# Designing a minibinder against a DUF985 protein

The target is a DUF985 domain-containing protein from Actinomycetes; the sequence used may be a single domain of it. Its binding site is a surface of strands and loops, met mainly by the first helix and first strand of an 89-residue minibinder.

Target sequence: MTKDQAALPEWAQPLGLTPHPEGGWYAETWRSELILPAASLPGYDGDRAAGTAIYFVLLPGEESAWHTVRGAEMWLFHRGAPVELDLGGDGAVPIGVGPTGIEHTETIVVGPDIAAGHRPQALVPPGHWQRARAVGTEAALVSCVVVPGFDFADFRLA

Starting binder: HKMSKARKRFLRVLDWMIRESLKRKRKEKKKGKPQEKHLKVEFVDPEEGADFEVDVEIDKDNNVKILSLEAASEDVKQDVIDLINEKFN

Modelled complex:
Amino acid sequence: MTKDQAALPEWAQPLGLTPHPEGGWYAETWRSELILPAASLPGYDGDRAAGTAIYFVLLPGEESAWHTVRGAEMWLFHRGAPVELDLGGDGAVPIGVGPTGIEHTETIVVGPDIAAGHRPQALVPPGHWQRARAVGTEAALVSCVVVPGFDFADFRLA
Amino acid sequence: HKMSKARKRFLRVLDWMIRESLKRKRKEKKKGKPQEKHLKVEFVDPEEGADFEVDVEIDKDNNVKILSLEAASEDVKQDVIDLINEKFN
Repeated sequence: MTKDQAALPEWAQPLGLTPHPEGGWYAETWRSELILPAASLPGYDGDRAAGTAIYFVLLPGEESAWHTVRGAEMWLFHRGAPVELDLGGDGAVPIGVGPTGIEHTETIVVGPDIAAGHRPQALVPPGHWQRARAVGTEAALVSCVVVPGFDFADFRLA
Repeated sequence: HKMSKARKRFLRVLDWMIRESLKRKRKEKKKGKPQEKHLKVEFVDPEEGADFEVDVEIDKDNNVKILSLEAASEDVKQDVIDLINEKFN
């Protein structure tokens, strides 16, 4: 999935990013060698790495569609556009999802301008719906850290 | 026929998960840790009011098999079968 690398800004091209099917571009940068046994992980179907991290890039006009991750996910801003991160609750469907999208959801702006209300990091609680978009005309680079580490069995989408 | 946006997303994510699982199995086999993979994909479509759930096994020989498929529509079931047969078998 590297044939669309020209769509990325030049500074992002060395990062080994591939398209994510729900939007954006990602590369896993860390998977802990420490393994947490399933017996210590209520609600998990097996062992997990203690944590995982990715680079995540959103181009202008891209969104990461609504999804949940079983573990907690920390978003950490690095550069470019601020990211509007919407939280849609922990129910069976995201709160406010419909033909028009969001009715009542929390938005956290992950970004560098603390005086404007941005926060350089934001926590998505375990199992909560999330979606994201870059604000403005620049690409955004963040890291996303998942604890316990990410597995496909932990991913649910809408 | 024309697929809904939700169905297109479901199939795209399923295709991606199978490809990434095959890629990871190859790395694990190189390290002497071959294993079967079980994928369970849940998709919620609030606009259609239906959940889609498929359980796929990728065995040690990279054969892709549908273990179960819970969907409201035979069209969704056929789309999953077609995806797997066309791209992975």

All structures and binding effects here are inferred by computation, not observed in experiments. Each trial makes two substitutions in the running best, initially the starting binder.

## The first strand and its neighboring helix

Trial 1. What happens when the binder's strand changes leucine 39 to asparagine and glutamate 42 to aspartate?

Result: Predicted binding is essentially unchanged, so the running best stands. Asn39 only grazes target Phe152, where leucine packs well. Asp42 stays against target Arg156 and adds a backbone hydrogen bond to target Leu157, perhaps compensating.

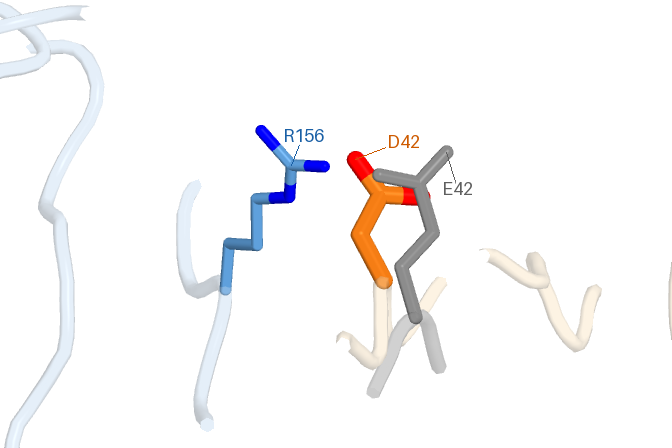
Glutamate 42 to aspartate beside target Arg156, with the old side chain gray, the new one orange and target residues blue. Here and below, any dashes link polar atoms that lie close in one sampled model; the text goes by what most predictions agree on, which may be fewer bonds.

Trial 2. What follows from arginine 12 to glutamine in the helix and phenylalanine 43 to glutamine in the strand?

Result: The pair is computed to be roughly neutral and is dropped. Neither glutamine holds a contact, ending arginine's hydrogen bond to the backbone of target Pro21 and phenylalanine's packing against target Leu157 and Ala158. A new hydrogen bond from binder Glu20 to target Tyr26 may offset this.

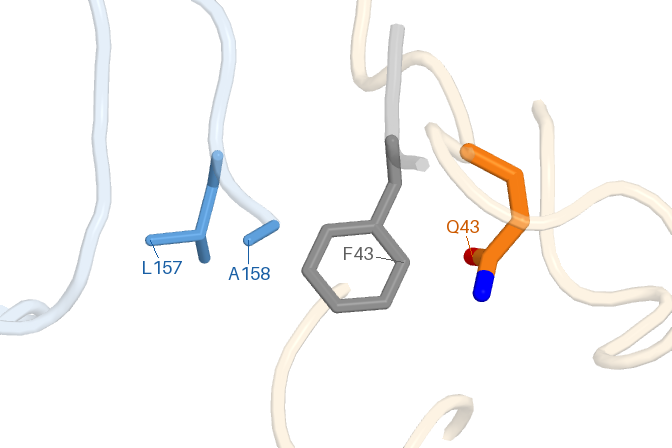
Phenylalanine 43 to glutamine, with target Leu157 and Ala158.

Trial 3. How do glutamate 42 to valine and, in the following loop, proline 46 to threonine fare?

Result: Predicted binding stays about level, and neither is kept. The new side chains retain the old partners, target Arg156 and Val97 respectively, and Val42 adds a backbone bond to target Leu157. Binder position 42 apparently needs no negative charge.

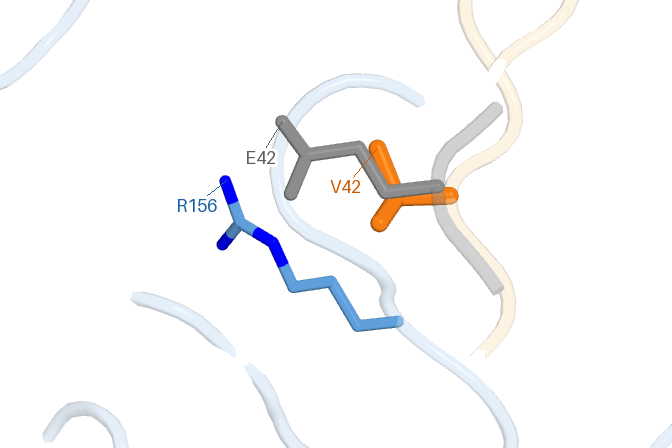
Glutamate 42 to valine, with target Arg156.

Trial 4. What about valine 13 to lysine in the helix, with phenylalanine 43 to isoleucine?

Result: This is predicted to impair binding and is discarded. Binder Val13 sits among target Pro21, Glu22, Phe155 and Leu157, and binder Phe43 meets target Leu157 and Ala158. Burying a charge in this largely nonpolar patch may be costly, but the variant cannot be placed reliably, so its contacts are unknown.

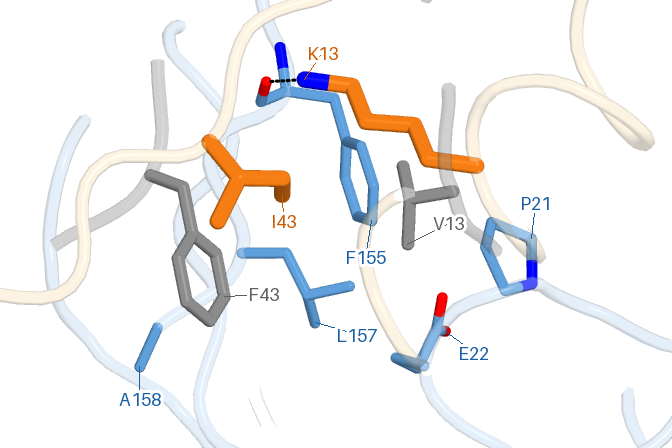
Valine 13 to lysine and phenylalanine 43 to isoleucine, with target Pro21, Glu22, Phe155, Leu157 and Ala158.

Trial 5. What comes of glutamate 47 to aspartate in a loop and serine 68 to glycine in the third strand?

Result: Predicted binding hardly moves, and the starting binder remains the running best. Neither position touches the target consistently, before or after.

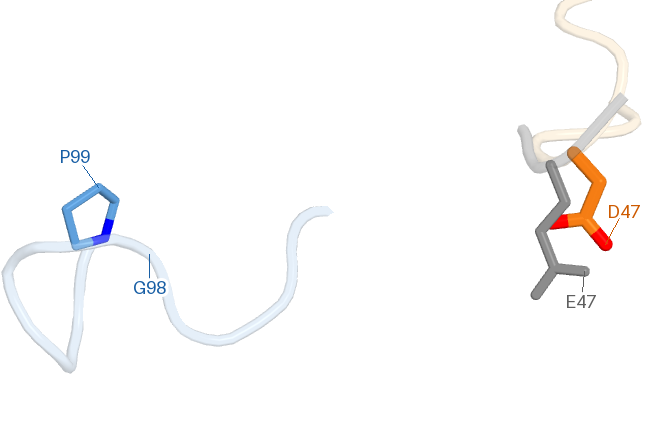
Glutamate 47 to aspartate, with target Gly98 and Pro99.

Trial 6. How does the helix take arginine 9 to lysine and glutamate 20 to alanine?

Result: The computed effect is about neutral, and the pair is set aside. Lys9 trades arginine's salt bridge with target Glu22 for packing against target Leu157, keeping the hydrogen bond to the backbone of target Ala158. Ala20, like glutamate, reaches target Phe152.

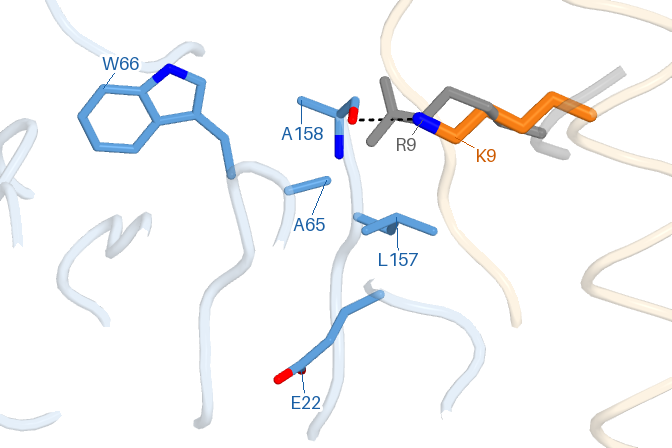
Arginine 9 to lysine, with target Glu22, Leu157 and Ala158.

## Along the paired strands

Trial 7. What do histidine 38 to lysine and valine 44 to isoleucine do at opposite ends of the binder's strand?

Result: Predicted binding is greatly improved, and both enter the running best. Ile44 keeps the backbone bond to target Leu157 and packs against target Trp129, whereas valine meets target Val93. Lys38 brushes target Asp151, where histidine has no lasting contact. Longer nonpolar reach and charge attraction are both plausible causes, and this trial cannot separate them.

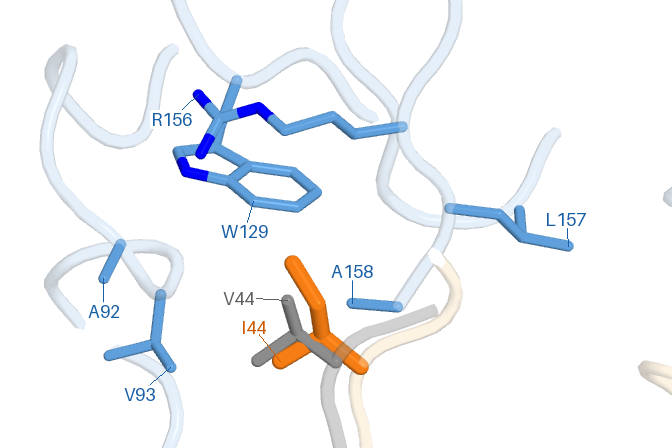
Valine 44 to isoleucine, with target Val93, Trp129 and Leu157.

Trial 8. What is the effect of phenylalanine 10 to leucine in the helix, with isoleucine 44 to lysine?

Result: The pair is computed to be strongly unfavorable and is dropped. Beforehand, binder Phe10 rests on target Leu157 and Ala158, and binder Ile44 on target Trp129. No dependable arrangement emerges afterward, so disrupted nonpolar packing is only a possible explanation.

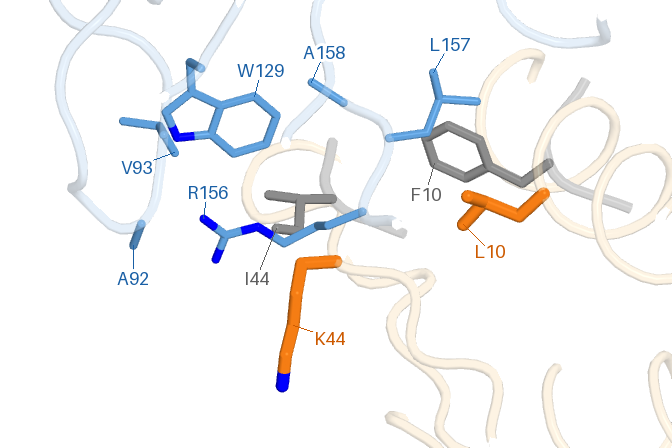
Isoleucine 44 to lysine and phenylalanine 10 to leucine, with target Val93, Trp129, Leu157 and Ala158.

Trial 9. And arginine 24 to glutamine in the helix, with valine 41 to leucine in the strand?

Result: This is predicted to improve binding and becomes the running best. Neutral Gln24 packs against target Arg31, probably relieving repulsion between two arginines. Valine only skims target Phe152 and Phe155, while the longer Leu41 settles against the latter. Binder Lys40 gains a backbone bond to target Phe152, although binder Ile44 leaves target Trp129. Either substitution could be responsible.

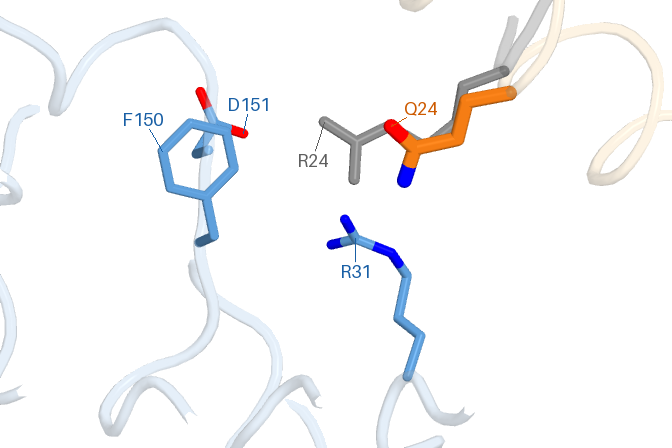
Arginine 24 to glutamine, with target Arg31, Phe150 and Asp151.

## Around target Pro21 and Leu157

Trial 10. What happens with valine 13 to leucine and serine 21 to threonine, both in the helix?

Result: Predicted binding is reduced, so neither is kept. Leu13 retains valine's partners, target Pro21, Glu22 and Leu157, and Thr21 stays at the fringe of target Phe152. However, binder Leu41 and Phe43 come away from target Phe155 and Leu157, suggesting that added bulk in the helix shifts the strand.

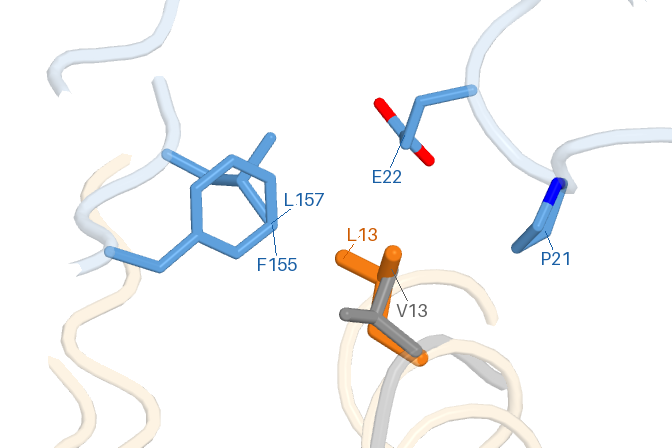
Valine 13 to leucine, with target Pro21, Glu22, Phe155 and Leu157.

Trial 11. What if valine 13 to leucine comes with proline 46 to leucine instead?

Result: This is predicted to impair binding severely and is discarded. Leu13 again keeps its partners, while binder position 46 moves from target Val93 to target Ala158. Binder Trp16 and Lys40 lose hydrogen bonds to target Tyr26 and Phe152, and binder Leu41 again leaves target Phe155. Crowding at position 13 would fit both trials.

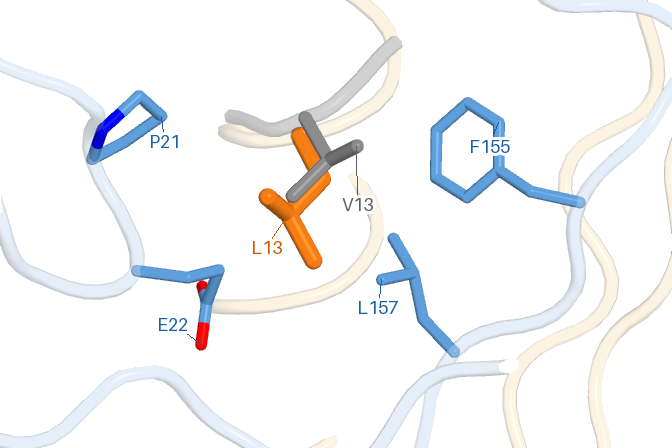
Valine 13 to leucine among target Pro21, Glu22, Phe155 and Leu157.

Trial 12. How does proline 46 to leucine fare alongside phenylalanine 43 to leucine?

Result: Predicted binding is practically unchanged, and the running best stands. Leu43 takes over phenylalanine's contact with target Leu157, and Leu46 exchanges target Val93 for target Pro94 and Ala158. This tolerance points suspicion toward Leu13 in the previous trial. Binder Leu41 leaves target Phe155 here too, so that loss alone cannot explain the earlier declines.

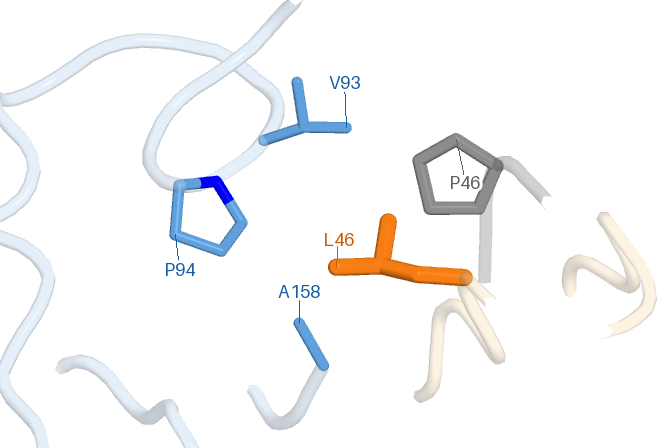
Proline 46 to leucine, with target Val93, Pro94 and Ala158.

Trial 13. What follows from tryptophan 16 to phenylalanine in the helix and leucine 41 to threonine in the strand?

Result: Predicted binding is sharply reduced, and both are dropped. Phe16 still meets target Pro21, Tyr26 and Phe152, but misses target His20 and, lacking tryptophan's ring nitrogen, cannot hydrogen-bond to the tyrosine. Thr41 bonds to the backbone of target Phe155 instead of packing against it. A new salt bridge from binder Lys37 to target Asp151 apparently cannot compensate.

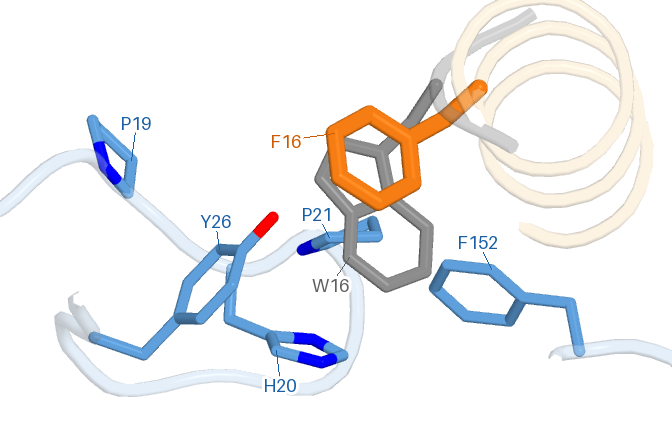
Tryptophan 16 to phenylalanine, with target His20, Pro21, Tyr26 and Phe152.

## Charged edges and the aromatic patch

Trial 14. What do arginine 12 to leucine and glutamine 24 to arginine do along the helix?

Result: They are computed to be highly unfavorable and are not kept. Leu12 gives up arginine's packing and hydrogen bond with target Pro21 and its salt bridge with target Glu22. Arg24 replaces glutamine's packing with a like charge near target Arg31. Since losing binder Arg12 is tolerated in trial 2, its value may depend on the replacement or the surrounding design.

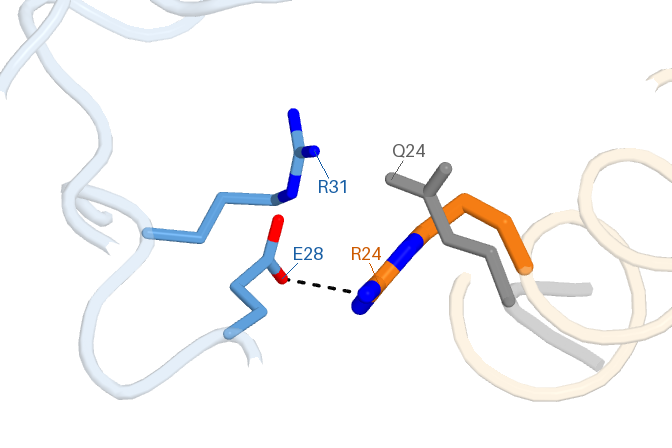
Glutamine 24 to arginine, with target Glu28 and Arg31.

Trial 15. How does the strand respond to glutamate 42 to arginine and isoleucine 44 to phenylalanine?

Result: Predicted binding is greatly reduced, leaving the running best in place. Arg42 no longer packs against target Arg156, Phe44 fails to hold target Val93, and both lose their backbone bonds to target Leu157. Charge repulsion, an oversized ring or both may pry the strands apart.

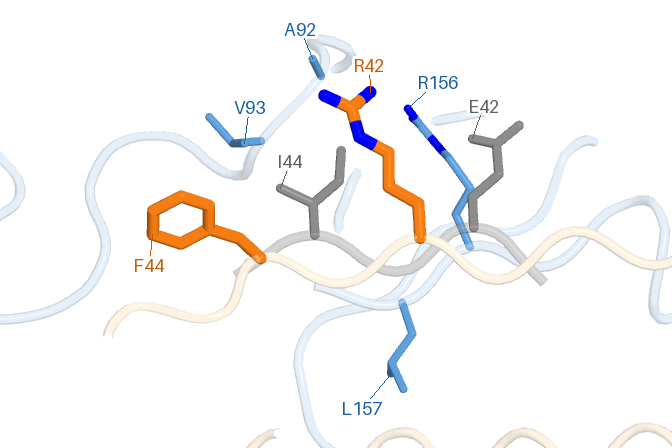
Isoleucine 44 to phenylalanine and glutamate 42 to arginine, with target Ala92, Val93, Arg156 and Leu157.

Trial 16. What about lysine 38 to histidine and aspartate 45 to phenylalanine, also in the strand?

Result: The pair is computed to be unfavorable and is set aside. His38 swaps lysine's light contact with target Asp151 and Ala153 for a hydrogen bond to the target's own Asp45. Binder position 45 has no stable partner either way. Losing the positive charge near target Asp151 may matter.

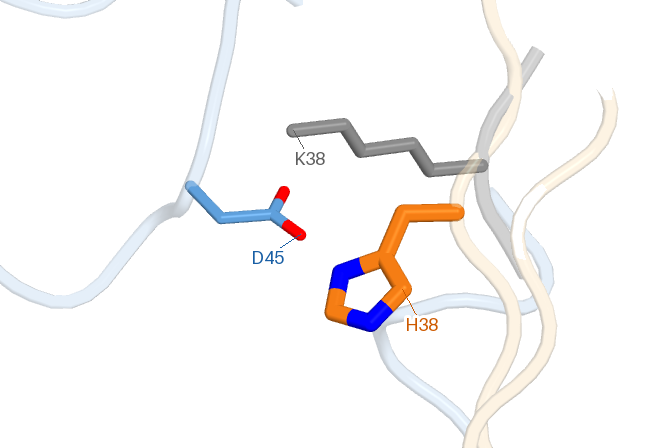
Lysine 38 to histidine, with target Asp45.

Trial 17. What comes of lysine 31 to glutamate in the helix, with lysine 38 to leucine?

Result: This is predicted to impair binding greatly and is discarded. Glu31 loses lysine's salt bridge with target Glu33, while Leu38 still skims target Asp151 and Ala153 but carries no charge. The backbone bond from binder Lys40 to target Phe152 also disappears. These acidic target residues seem to prefer positive neighbors.

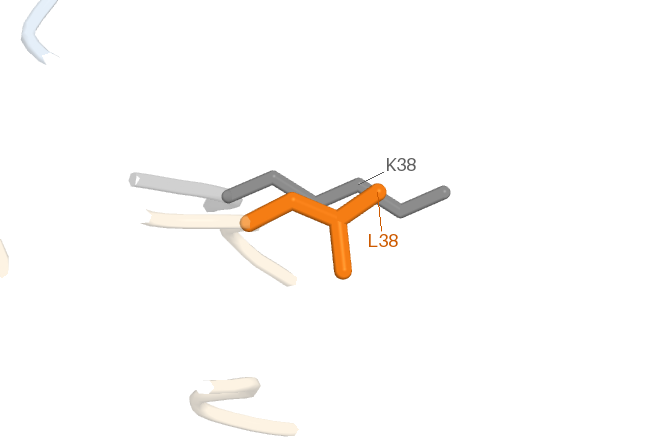
Lysine 38 to leucine, with no target residue near enough to draw.

Trial 18. What happens with tryptophan 16 to leucine and glutamate 20 to alanine, one helical turn apart?

Result: Predicted binding is steeply reduced, and neither is kept. Leu16 touches target Pro19 and Pro21 but loses target His20, Tyr26 and Phe152. Ala20 still meets target Phe152, yet neither new side chain can hydrogen-bond to target Tyr26 as the old ones do. Alanine is tolerated in trial 6, albeit in an earlier design, so losing tryptophan is the likelier cause.

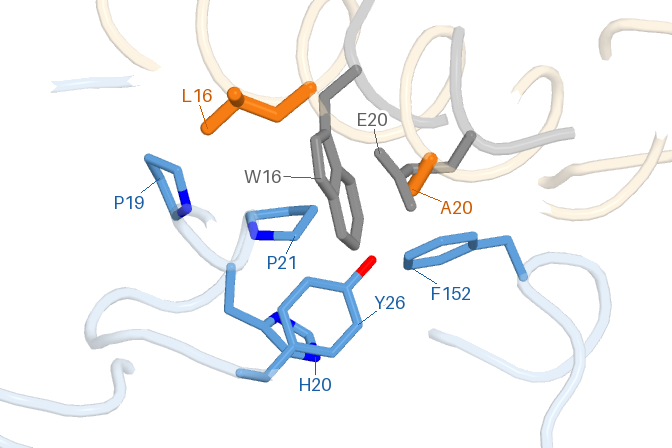
Tryptophan 16 to leucine and glutamate 20 to alanine, with target Pro19, His20, Pro21, Tyr26 and Phe152.

## The whole interface

The overall best comes from trial 9 and combines histidine 38 to lysine, valine 44 to isoleucine, arginine 24 to glutamine and valine 41 to leucine. Its interface is modelled with confidence, and predicted binding is greatly improved over the start.

Final binder: HKMSKARKRFLRVLDWMIRESLKQKRKEKKKGKPQEKKLKLEFIDPEEGADFEVDVEIDKDNNVKILSLEAASEDVKQDVIDLINEKFN

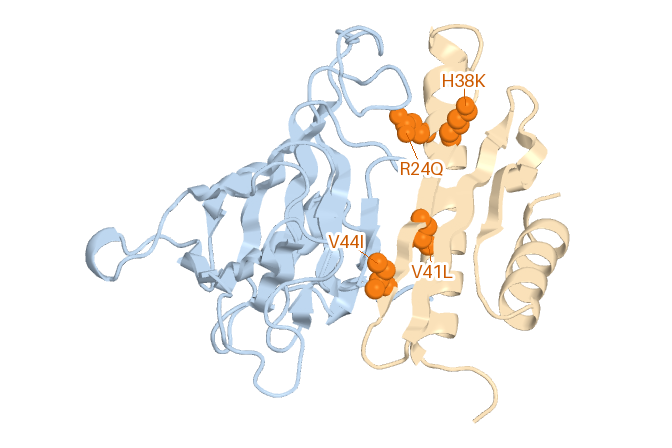
The final complex, with the target pale blue, the binder pale orange and side chains that differ from the start as orange spheres.

Because substitutions come in pairs, preferences at single positions remain inferences. On the binder's helix, the predictions favor tryptophan at 16, whose broad ring spans target His20, Pro21, Tyr26 and Phe152, and compact, nonpolar valine at 13. On its strand, they favor medium-sized aliphatic side chains, Leu41 against target Phe155 and Ile44 against target Val93, with backbone bonds to target Phe152 and Leu157.

Around that core, the predictions favor neutral glutamine at binder position 24 beside target Arg31, lysines at 31 and 38 near target Glu33 and Asp151, and, less certainly, arginine at 12 near target Glu22. Binder positions 39, 43 and 46 appear more forgiving. The predictions argue against a smaller residue at 16, extra bulk or charge at 13, lysine or phenylalanine at 44, and positive charges facing target Arg31 or Arg156.